Mutational steps in a nanobody designed against a bacterial dehydratase/isomerase

The target was a bacterial bifunctional 3-hydroxydecanoyl-ACP dehydratase/trans-2-decenoyl-ACP isomerase.

Target sequence: MKYSDFLKTDRFSLEELLAFSYGHLVDDPPNYFDARLPAPPFLMVDRILSITHTGKRGSVIAEQGVKVDAWFFQCHMPGDPVQPGCLCVDAIWQIVGFYCVWRGARGSGRALGCEEVSFNGQIRPYNKIVRYEVDVKRYAELKESGSSLAIADGRVFVDDELIMTIKNARTGVFKGIVYPDYPRQSPNSKGGMIKRDYE

Starting nanobody, numbered sequentially along the chain: QVQLQESGGGLEQPGGSLRLSCATSGVTGIILILGWYRQAPGKQRELVATFVGSANTLYADFVEGRFTISRDNAKNTVYLQMNGLRPEDTAVYYCHALVYNRGSLLVNDYWGQGTQVTVSS

Predicted complex (target, then binder):
């Protein structure tokens, strides 16, 4: 799709989210269009059912089908398969990061933390659907740096039962992120570097 | 068939109040969004206020705290309380629902026929 259409799209299919994860959704990407969703198997969202904003506030409704053969049921935990609660926390950060890019944020995404997380239920292999409801309370562009920040609350439902809440999940999208004190890479291990801007 | 029926529009004075109602029927999927848009002559349809999911609400900036959205789930009805009306609020107000069918994976928009709100200048 064109970048101008991406900014106006109010829902995303699995095919579109997969294309975004691999950098193929937008045909005419602007400069610094570097942020990505995780690819499978770490992508925690199958579709965005609704994404909208009224300026500084916004909302996202997303979901993922529960598969009996999901990788985490095979290892978390032996004899007691349950989706790790931290994957729902990461799903909220994935959604908030995607929201930033959808708002026109440029650069590379970073989860910046959250406040309270409460777990009140489990996701089991016999469940069908996980739904994420994300209330973006603030979206701000930092004019001097060209970076962006979003702050959101999240609710997670399994088969329509509320099982998790998260307060003030924070995600930023930053141009030209460099970690000068980043751990030294081994000679046989390359990567973990954010793509640099060469404009 | 999904039906949205608005009522409560009319003529009002500046600073006056109106309460819009929208009754929903025929919904077989999940209502993701339920709320209000408006369209003034020569302008594009614009969001006024809406529920999103189980508890979230969004208001357009121009509402400035003057309008309040509410719902009665037992009656399948959404309301827009409009206070402090201004001539620029003159528009046709539309009820809107976004409905998701998990079986087909389709998300569809449904619109009411609209109710006219006129605020004298």
């Amino acid at each position: 799709m064109k970048y101008s259409d991406f900014l106006k799209t109010d829902r995303f299919s699995l095919e579109e989210l997969l294309a975004f994860s691999y950098g193929h959704l937008v045909d005419d990407p602007p400069n610094y269009f570097d942020a990505r969703l995780p690819a499978p198997p770490f992508l925690m969202v199958d579709r965005i059912l609704s994404i909208t904003h009224t300026g500084k506030r916004g909302s996202v409704i997303a979901e993922q089908g529960v598969k009996v053969d999901a990788w985490f049921f095979q290892c978390h935990m032996p004899g007691d398969p349950v989706q790790p609660g931290c994957l729902c926390v990461d799903a909220i950060w994935q959604i908030v990061g995607f929201y930033c890019v959808w708002r026109g944020a440029r650069g590379s995404g970073r989860a910046l933390g959250c406040e309270e997380v409460s777990f009140n239920g489990q996701i089991r292999p016999y469940n069908k659907i996980v739904r994420y409801e994300v209330d973006v309370k603030r979206y701000a562009e930092l004019k001097e740096s060209g970076s962006s920040l979003a702050i959101a609350d999240g609710r997670v439902f399994v088969d329509d039962e509320l099982i998790m809440t998260i307060k003030n999940a924070r995600t930023g999208v930053f141009k030209g992120i460099v970690y000068p004190d980043y751990p030294r890479q081994s000679p046989n291990s390359k990567g973990g570097m954010i793509k640099r801007d060469y404009e | 068939q999904v039906q949205l029926q608005e009522s409560g529009g009319g003529l009002e004075q500046p600073g006056g109040s109106l309460r819009l109602s929208c009754a929903t029927s025929g919904v077989t999927g999940i209502i993701l969004i339920l709320g209000w848009y408006r369209q003034a002559p020569g302008k594009q349809r614009e969001l006024v206020a809406t529920f999103v999911g189980s508890a979230n609400t969004l208001y357009a900036d121009f509402v400035e705290g003057r309008f309040t959205i509410s719902r009665d789930n037992a009656k399948n009805t959404v309301y827009l309380q409009m206070n402090g009306l201004r001539p620029e609020d003159t528009a046709v107000y539309y009820c809107h629902a976004l409905v998701y069918n998990r079986g087909s994976l389709l998300v569809n928009d449904y619109w009411g026929q609209g109710t006219q709100v006129t605020v004298s200048s």

All structures and binding outcomes here are predictions from modelled interfaces, not measurements.

Step 1. The binder received L98→R and R102→Y in CDR3. L98 had grazed target R11, L49 and S50; R102 had formed a salt bridge with target E63 and lain against I129, near the similarly charged R131. In the prediction, this variant seemed to bind far more strongly than the starting design, and it became the template. R98 formed a salt bridge with target D10 and hydrogen bonds to its backbone and to S50, despite neighbouring R11. Y102 kept only the I129 contact. The new polar network was a plausible cause, although neither mutation was tested alone.

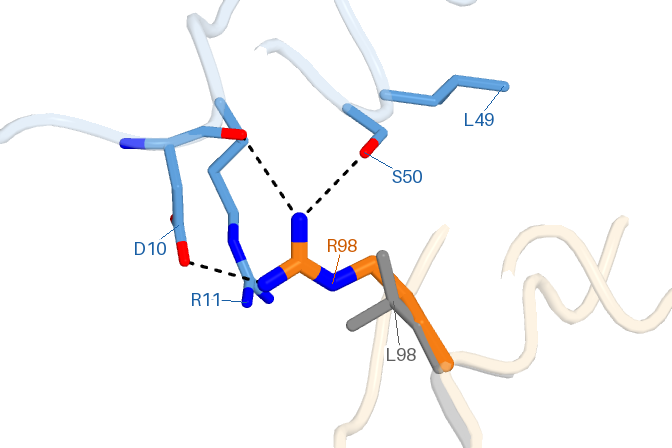
L98→R beside target D10, R11, L49 and S50, with the old side chain gray, the new one orange and target residues blue. Each close-up shows one of several predicted models, with close polar atoms joined by dashes; the text follows the consensus of the predictions, so the two can differ.

Step 2. N56→Q lengthened a CDR2 side chain that had rested on target D135. Predicted binding was essentially no different, and the template stood. Q56 kept that contact and added a hydrogen bond to target S59. An exposed hydrogen bond often just replaces one to water, which may explain the lack of gain.

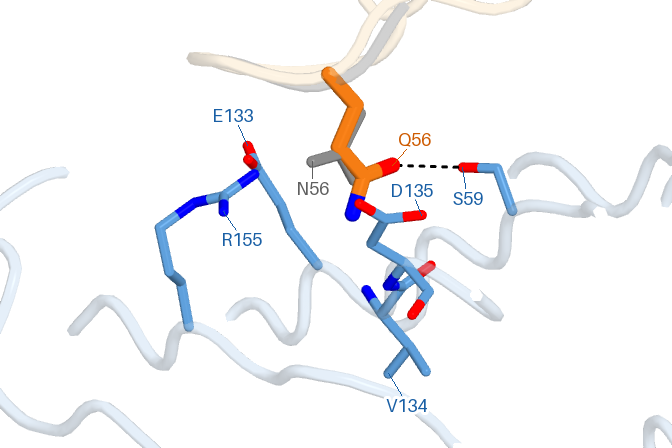
N56→Q with target S59, E133, D135 and R155.

Step 3. D109→W replaced a CDR3 aspartate that had paired with target R11 while lying near the acidic D10. Upon this mutation, the complex was predicted to form less readily, so D109 stayed. W109 only brushed D10, and binder R98 lost both hydrogen bonds. Losing the salt bridge and disturbing R98 apparently outweighed any relief of repulsion.

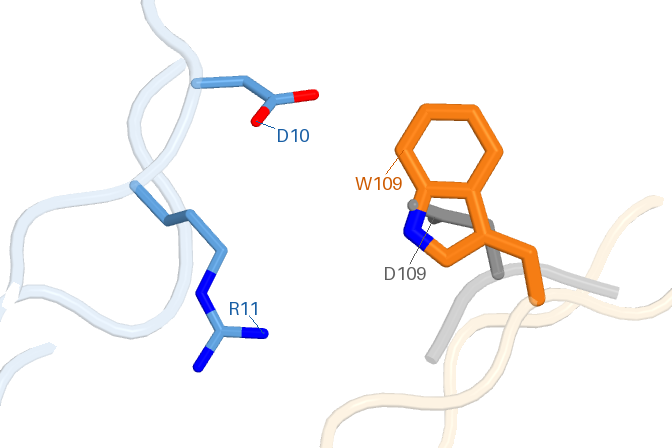
D109→W with target D10 and R11.

Step 4. R98→L and Y100→T were combined in CDR3. R98 had bonded to target D10 and S50, while Y100 had lain against target L49 and E63, hydrogen-bonding to the latter. The variant was dropped, as its predicted binding was far worse. No reliable bound arrangement emerged, so new contacts could not be assigned. Leucine cannot pair with an acid and threonine has little reach, so either could have contributed.

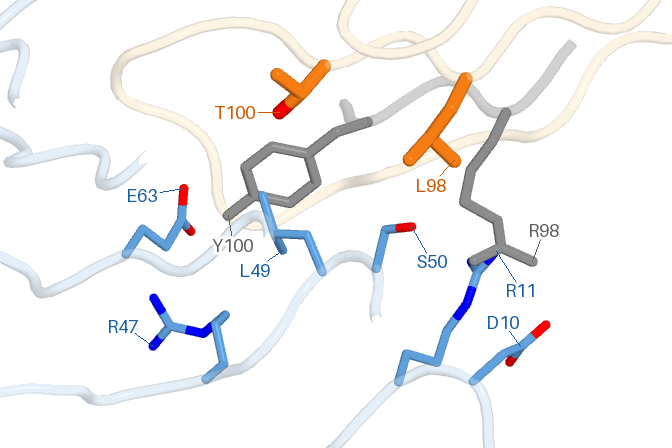
R98→L and Y100→T with target D10, R11, L49, S50 and E63.

Step 5. R98→Y was paired with V107→W. Alongside the R98 bonds to target D10 and S50, binder V107 had touched target R11 and L49 and made a backbone hydrogen bond to R11. The binder bearing both was predicted to stick far worse than the template and was discarded. Its placement was uncertain. Tyrosine removed the positive charge and tryptophan may have crowded the site, but their effects were inseparable.

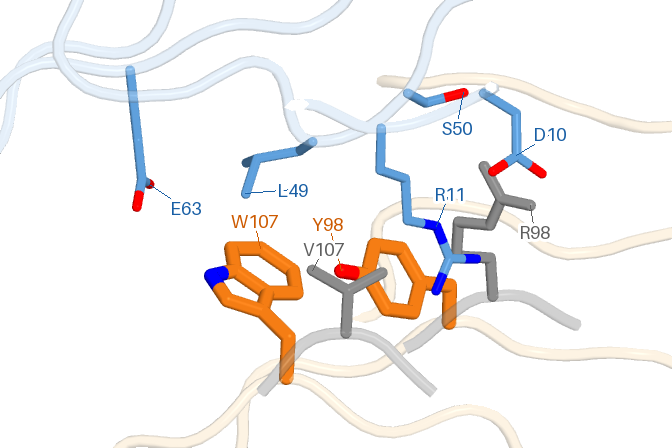
R98→Y and V107→W with target D10, R11, L49 and S50.

Step 6. R98→K and Y100→T altered the CDR3 residues facing target D10 and S50, and L49 and E63, respectively. The variant appeared in the model to bind far less strongly and was not kept. Again no dependable complex emerged. Retaining the charge was insufficient in this pair, perhaps because lysine cannot spread hydrogen bonds as arginine does, though T100 might also have been responsible.

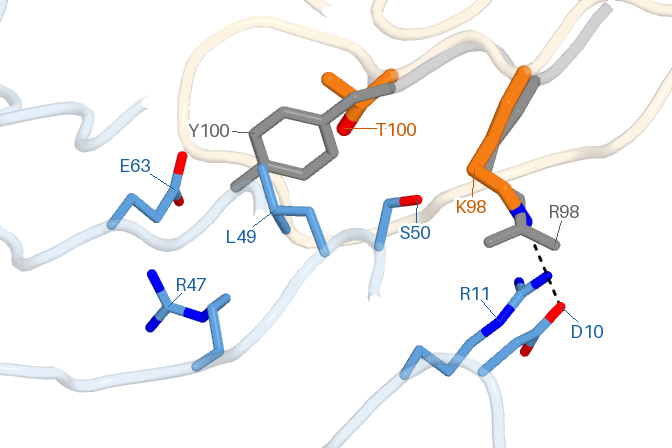
R98→K and Y100→T with target D10, R11, L49, S50 and E63.

Step 7. I33→R changed a CDR1 residue that had only skimmed target S50. The mutation made the binder bind better in the prediction, and it entered the template. R33 lay against target T52, binder R98 switched a hydrogen bond from target S50 to the L49 backbone, and binder Y102 gained one to target D160. A long, polar-tipped side chain plausibly suited this hydroxyl-bearing strand, although the benefit may have been partly indirect.

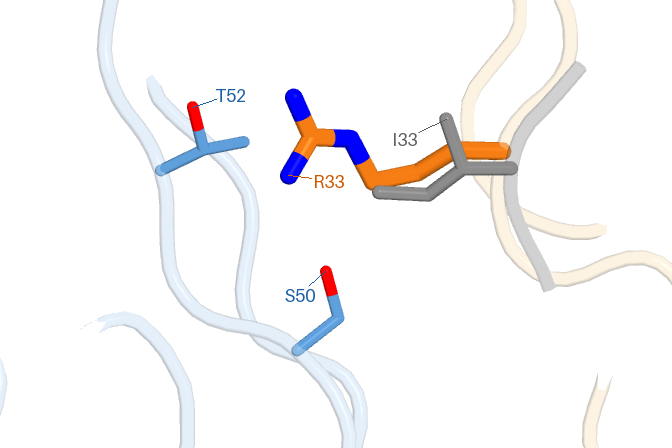
I33→R with target S50 and T52.

Step 8. L32→A in CDR1 accompanied Y59→L in CDR2. L32 had covered target L49 and I61, and the Y59 backbone had hydrogen-bonded to target T54. With these mutations, the modelled complex formed about as readily, leaving the template unchanged. A32 retained only L49, L59 had no persistent partner, and binder R33, V52 and N56 each lost a contact. Binder I30, however, settled against target L49, I129 and R131, possibly compensating.

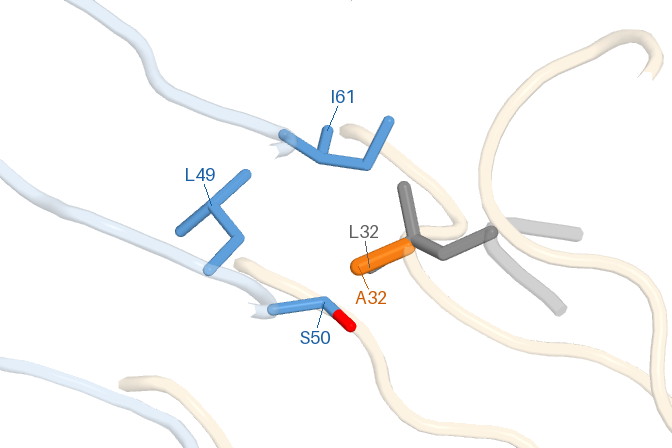
L32→A with target L49, S50 and I61.

Step 9. R33→G and R98→G removed two binder side chains, one resting on target T52, the other bonded to target D10 and the L49 backbone. Predicted binding was far worse, and the variant was dropped. The binder could not be placed with confidence. Lost contacts and added backbone flexibility were both possible causes, at either position.

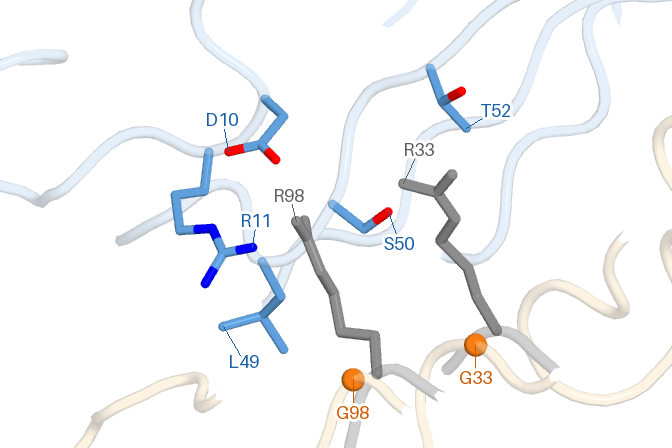
R33→G and R98→G with target D10, R11, L49, S50 and T52.

Step 10. A55→T and N56→E were introduced in CDR2. A55 had scarcely reached target R155, and N56 had rested on and hydrogen-bonded to target D135. This binder was expected to stick worse than the template and was set aside. T55 hydrogen-bonded to R155, and E56 formed a salt bridge with target R57 but remained against D135. Repulsion between the two acids may have outweighed the new bonds, although E56 was not tested alone.

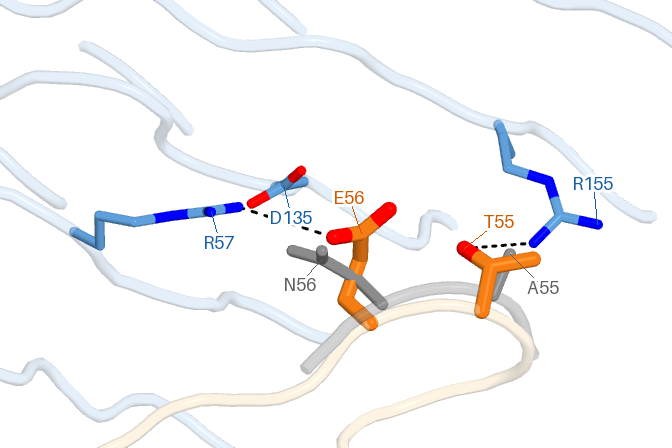
A55→T and N56→E with target R57, D135 and R155.

Step 11. V52→F enlarged a CDR2 residue lying against target S59. The modelled variant seemed to bind less strongly, so valine remained. F52 touched both S59 and target D135. The hydrogen bond to target R155 passed from binder S54 to N56, and binder R98 returned from the target L49 backbone to S50. The ring probably shifted the binder, and an aspartate made a poor partner for it.

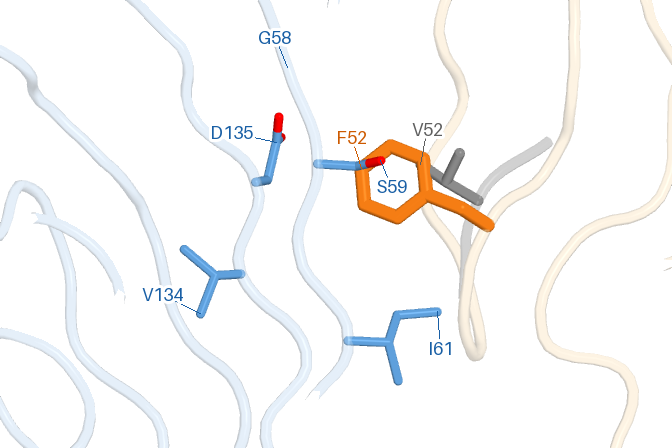
V52→F with target S59, I61 and D135.

Step 12. Y100→D replaced the CDR3 tyrosine that had contacted target L49 and hydrogen-bonded to target E63. By prediction, the mutation made little difference to binding, and it was not adopted. D100 lost those contacts and sat near the similarly charged E63, while binder Y102 left target I129. The contacts did not explain this tolerance, which hinted that position 98 had mattered more in steps 4 and 6.

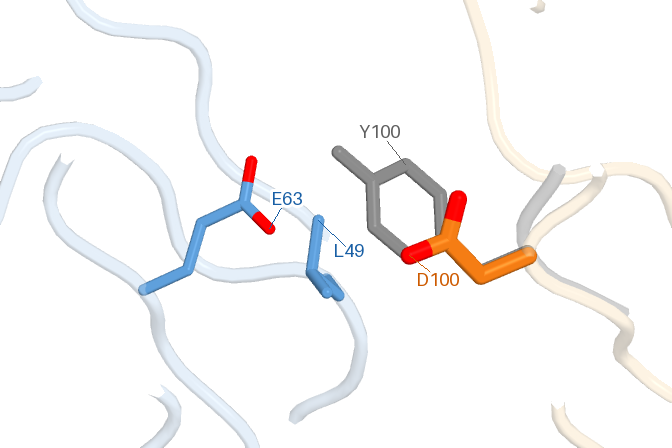
Y100→D with target L49 and E63.

Step 13. Y102→R restored the original CDR3 residue, together with L105→Y. Y102 had touched target I129 and hydrogen-bonded to R131 and D160; L105 had lacked a lasting partner. Upon these mutations, the complex was predicted to form more readily, and both joined the template. R102 formed salt bridges with target E63 and D160 and kept I129, despite nearby R131. Y105 lay against target R47, and binder V107 regained side-chain contact with target R11. Both the paired charges and an aromatic ring beside arginine could have helped.

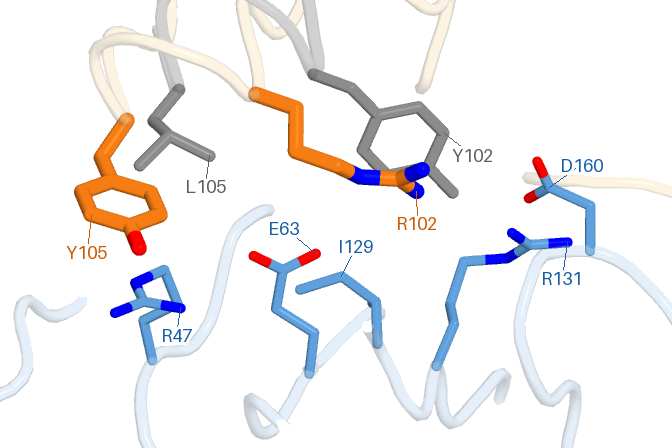
Y102→R and L105→Y with target R47, E63, I129, R131 and D160.

Step 14. L58→F changed a CDR2 residue that had rested on target R57 and G58. The variant was a drop, with weaker predicted binding. F58 shifted onto target G58 and S59, while binder V52 lost S59 and binder Y59 lost its backbone bond to target T54. Binder R33 gained a hydrogen bond to target T52, and R98 traded the target L49 backbone for S50. The bulkier ring apparently unsettled its CDR2 neighbours.

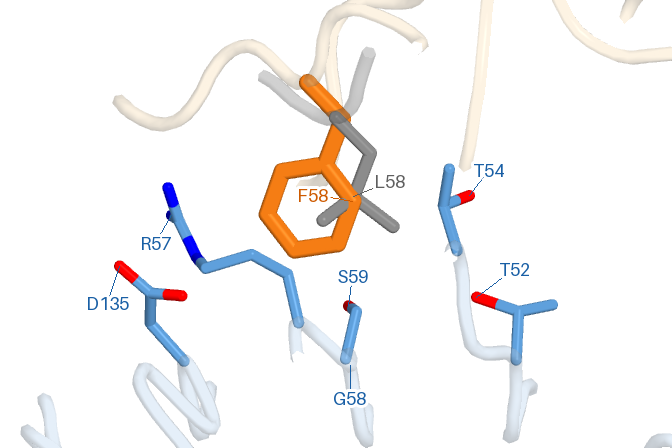
L58→F with target T54, R57, G58 and S59.

Step 15. R33→T and Y105→D replaced binder residues lying against target T52 and R47, respectively. The binder bearing them stuck worse than the template in the model and was not retained. T33 only grazed target S50, whereas D105 formed a salt bridge with R47. Binder R102 lost target D160, and R98 again exchanged the target L49 backbone for S50. The new charge pair seemingly could not offset these losses, which neither mutation could be blamed for alone.

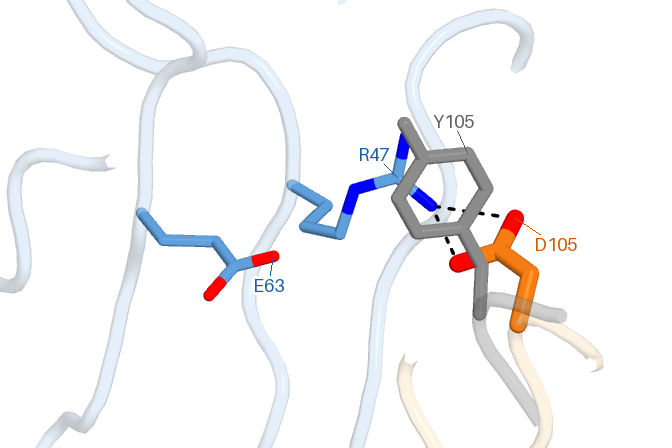
R33→T and Y105→D with target R47 and E63.

Step 16. L58→F was combined with R102→H. L58 had touched target R57 and G58, and R102 had bridged target E63 and D160 beside I129. Computed binding appeared far weaker, so the template stayed. F58 contacted target T52, G58 and S59, while H102 kept I129 and a hydrogen bond to E63 but neither salt bridge. Binder R33 lost target T52, and binder Y59 and R98 each lost a hydrogen bond. The fall exceeded that for F58 alone, suggesting that the shorter, largely neutral histidine added to it.

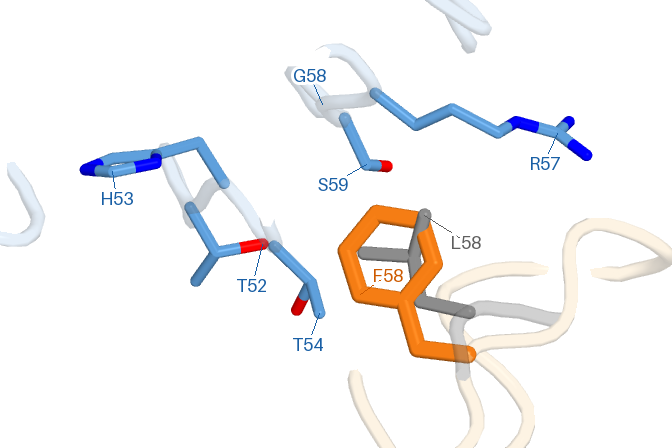
L58→F with target T52, R57, G58 and S59.

Step 17. R98→Q and D109→A neutralized the CDR3 partners of target D10 and R11; R98 had also bonded to the target L49 backbone. The mutations made predicted binding far worse and were rejected. Q98 merely brushed target S50, A109 had no stable contact, and binder V107 lost target L49, although binder R33 hydrogen-bonded to target T52. Removing both salt bridges probably released this end of CDR3.

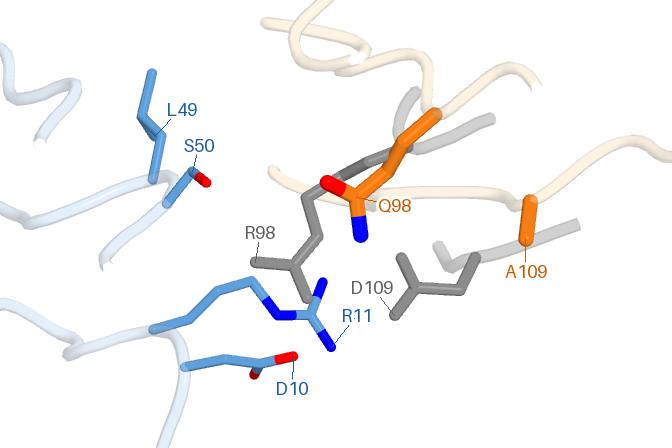
R98→Q and D109→A with target D10, R11, L49 and S50.

Step 18. A55→V in CDR2 accompanied V107→I in CDR3. A55 had lightly touched target E133 and R155; V107 had contacted target R11 and L49, with a backbone bond to R11. The complex was predicted to form about as readily, and the template was retained. V55 rested on R155, and I107 reproduced the valine's contacts. These modest enlargements apparently fitted without adding much.

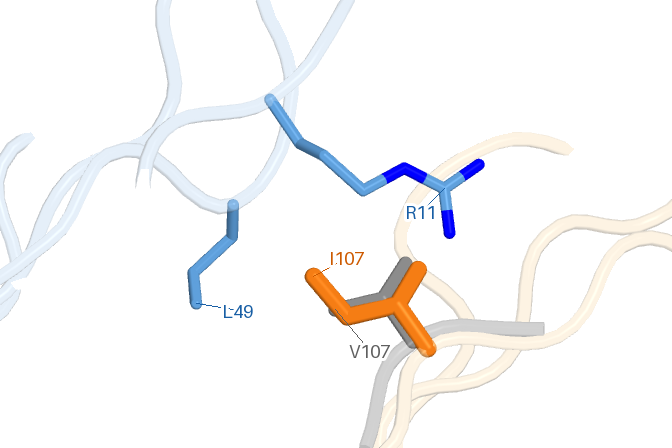
V107→I with target R11 and L49.

The best design was the template from step 13, carrying I33→R, L98→R and L105→Y, with R102 restored. It had a confidently modelled interface and was predicted to bind far better than the starting design.

Final nanobody: QVQLQESGGGLEQPGGSLRLSCATSGVTGIILRLGWYRQAPGKQRELVATFVGSANTLYADFVEGRFTISRDNAKNTVYLQMNGLRPEDTAVYYCHARVYNRGSYLVNDYWGQGTQVTVSS

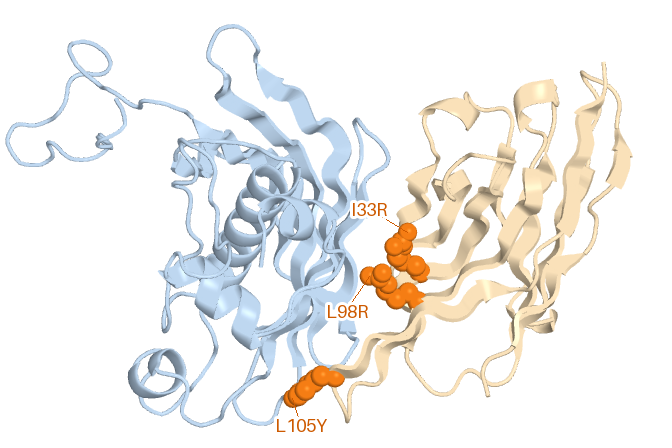
The whole final complex, with the target pale blue, the binder pale orange and side chains differing from the start as orange spheres.

The predictions favored a CDR3 that matched the target's charges: binder R98 against target D10, binder D109 against target R11, and binder R102 between target E63 and D160. Every variant that replaced R98 fared far worse, although each carried a second mutation. They also favored the long arginine at binder position 33, beside target T52, and, less certainly, tyrosine at 105 against target R47. In CDR2, the aliphatic V52 and L58 suited the target surface around R57 to I61, with binder S54 hydrogen-bonded to target E133 and a neutral amide at 56 beside target D135.

Binder positions 32, 59 and 100 accepted the substitutions tried, as did 55 and 107 when modestly enlarged, all without gain. The predictions disfavored phenylalanine at 52 or 58, tryptophan at 109 and, with less certainty, histidine at 102, tryptophan at 107 and an acid at 56. An added hydrogen bond or salt bridge did not by itself ensure better predicted binding.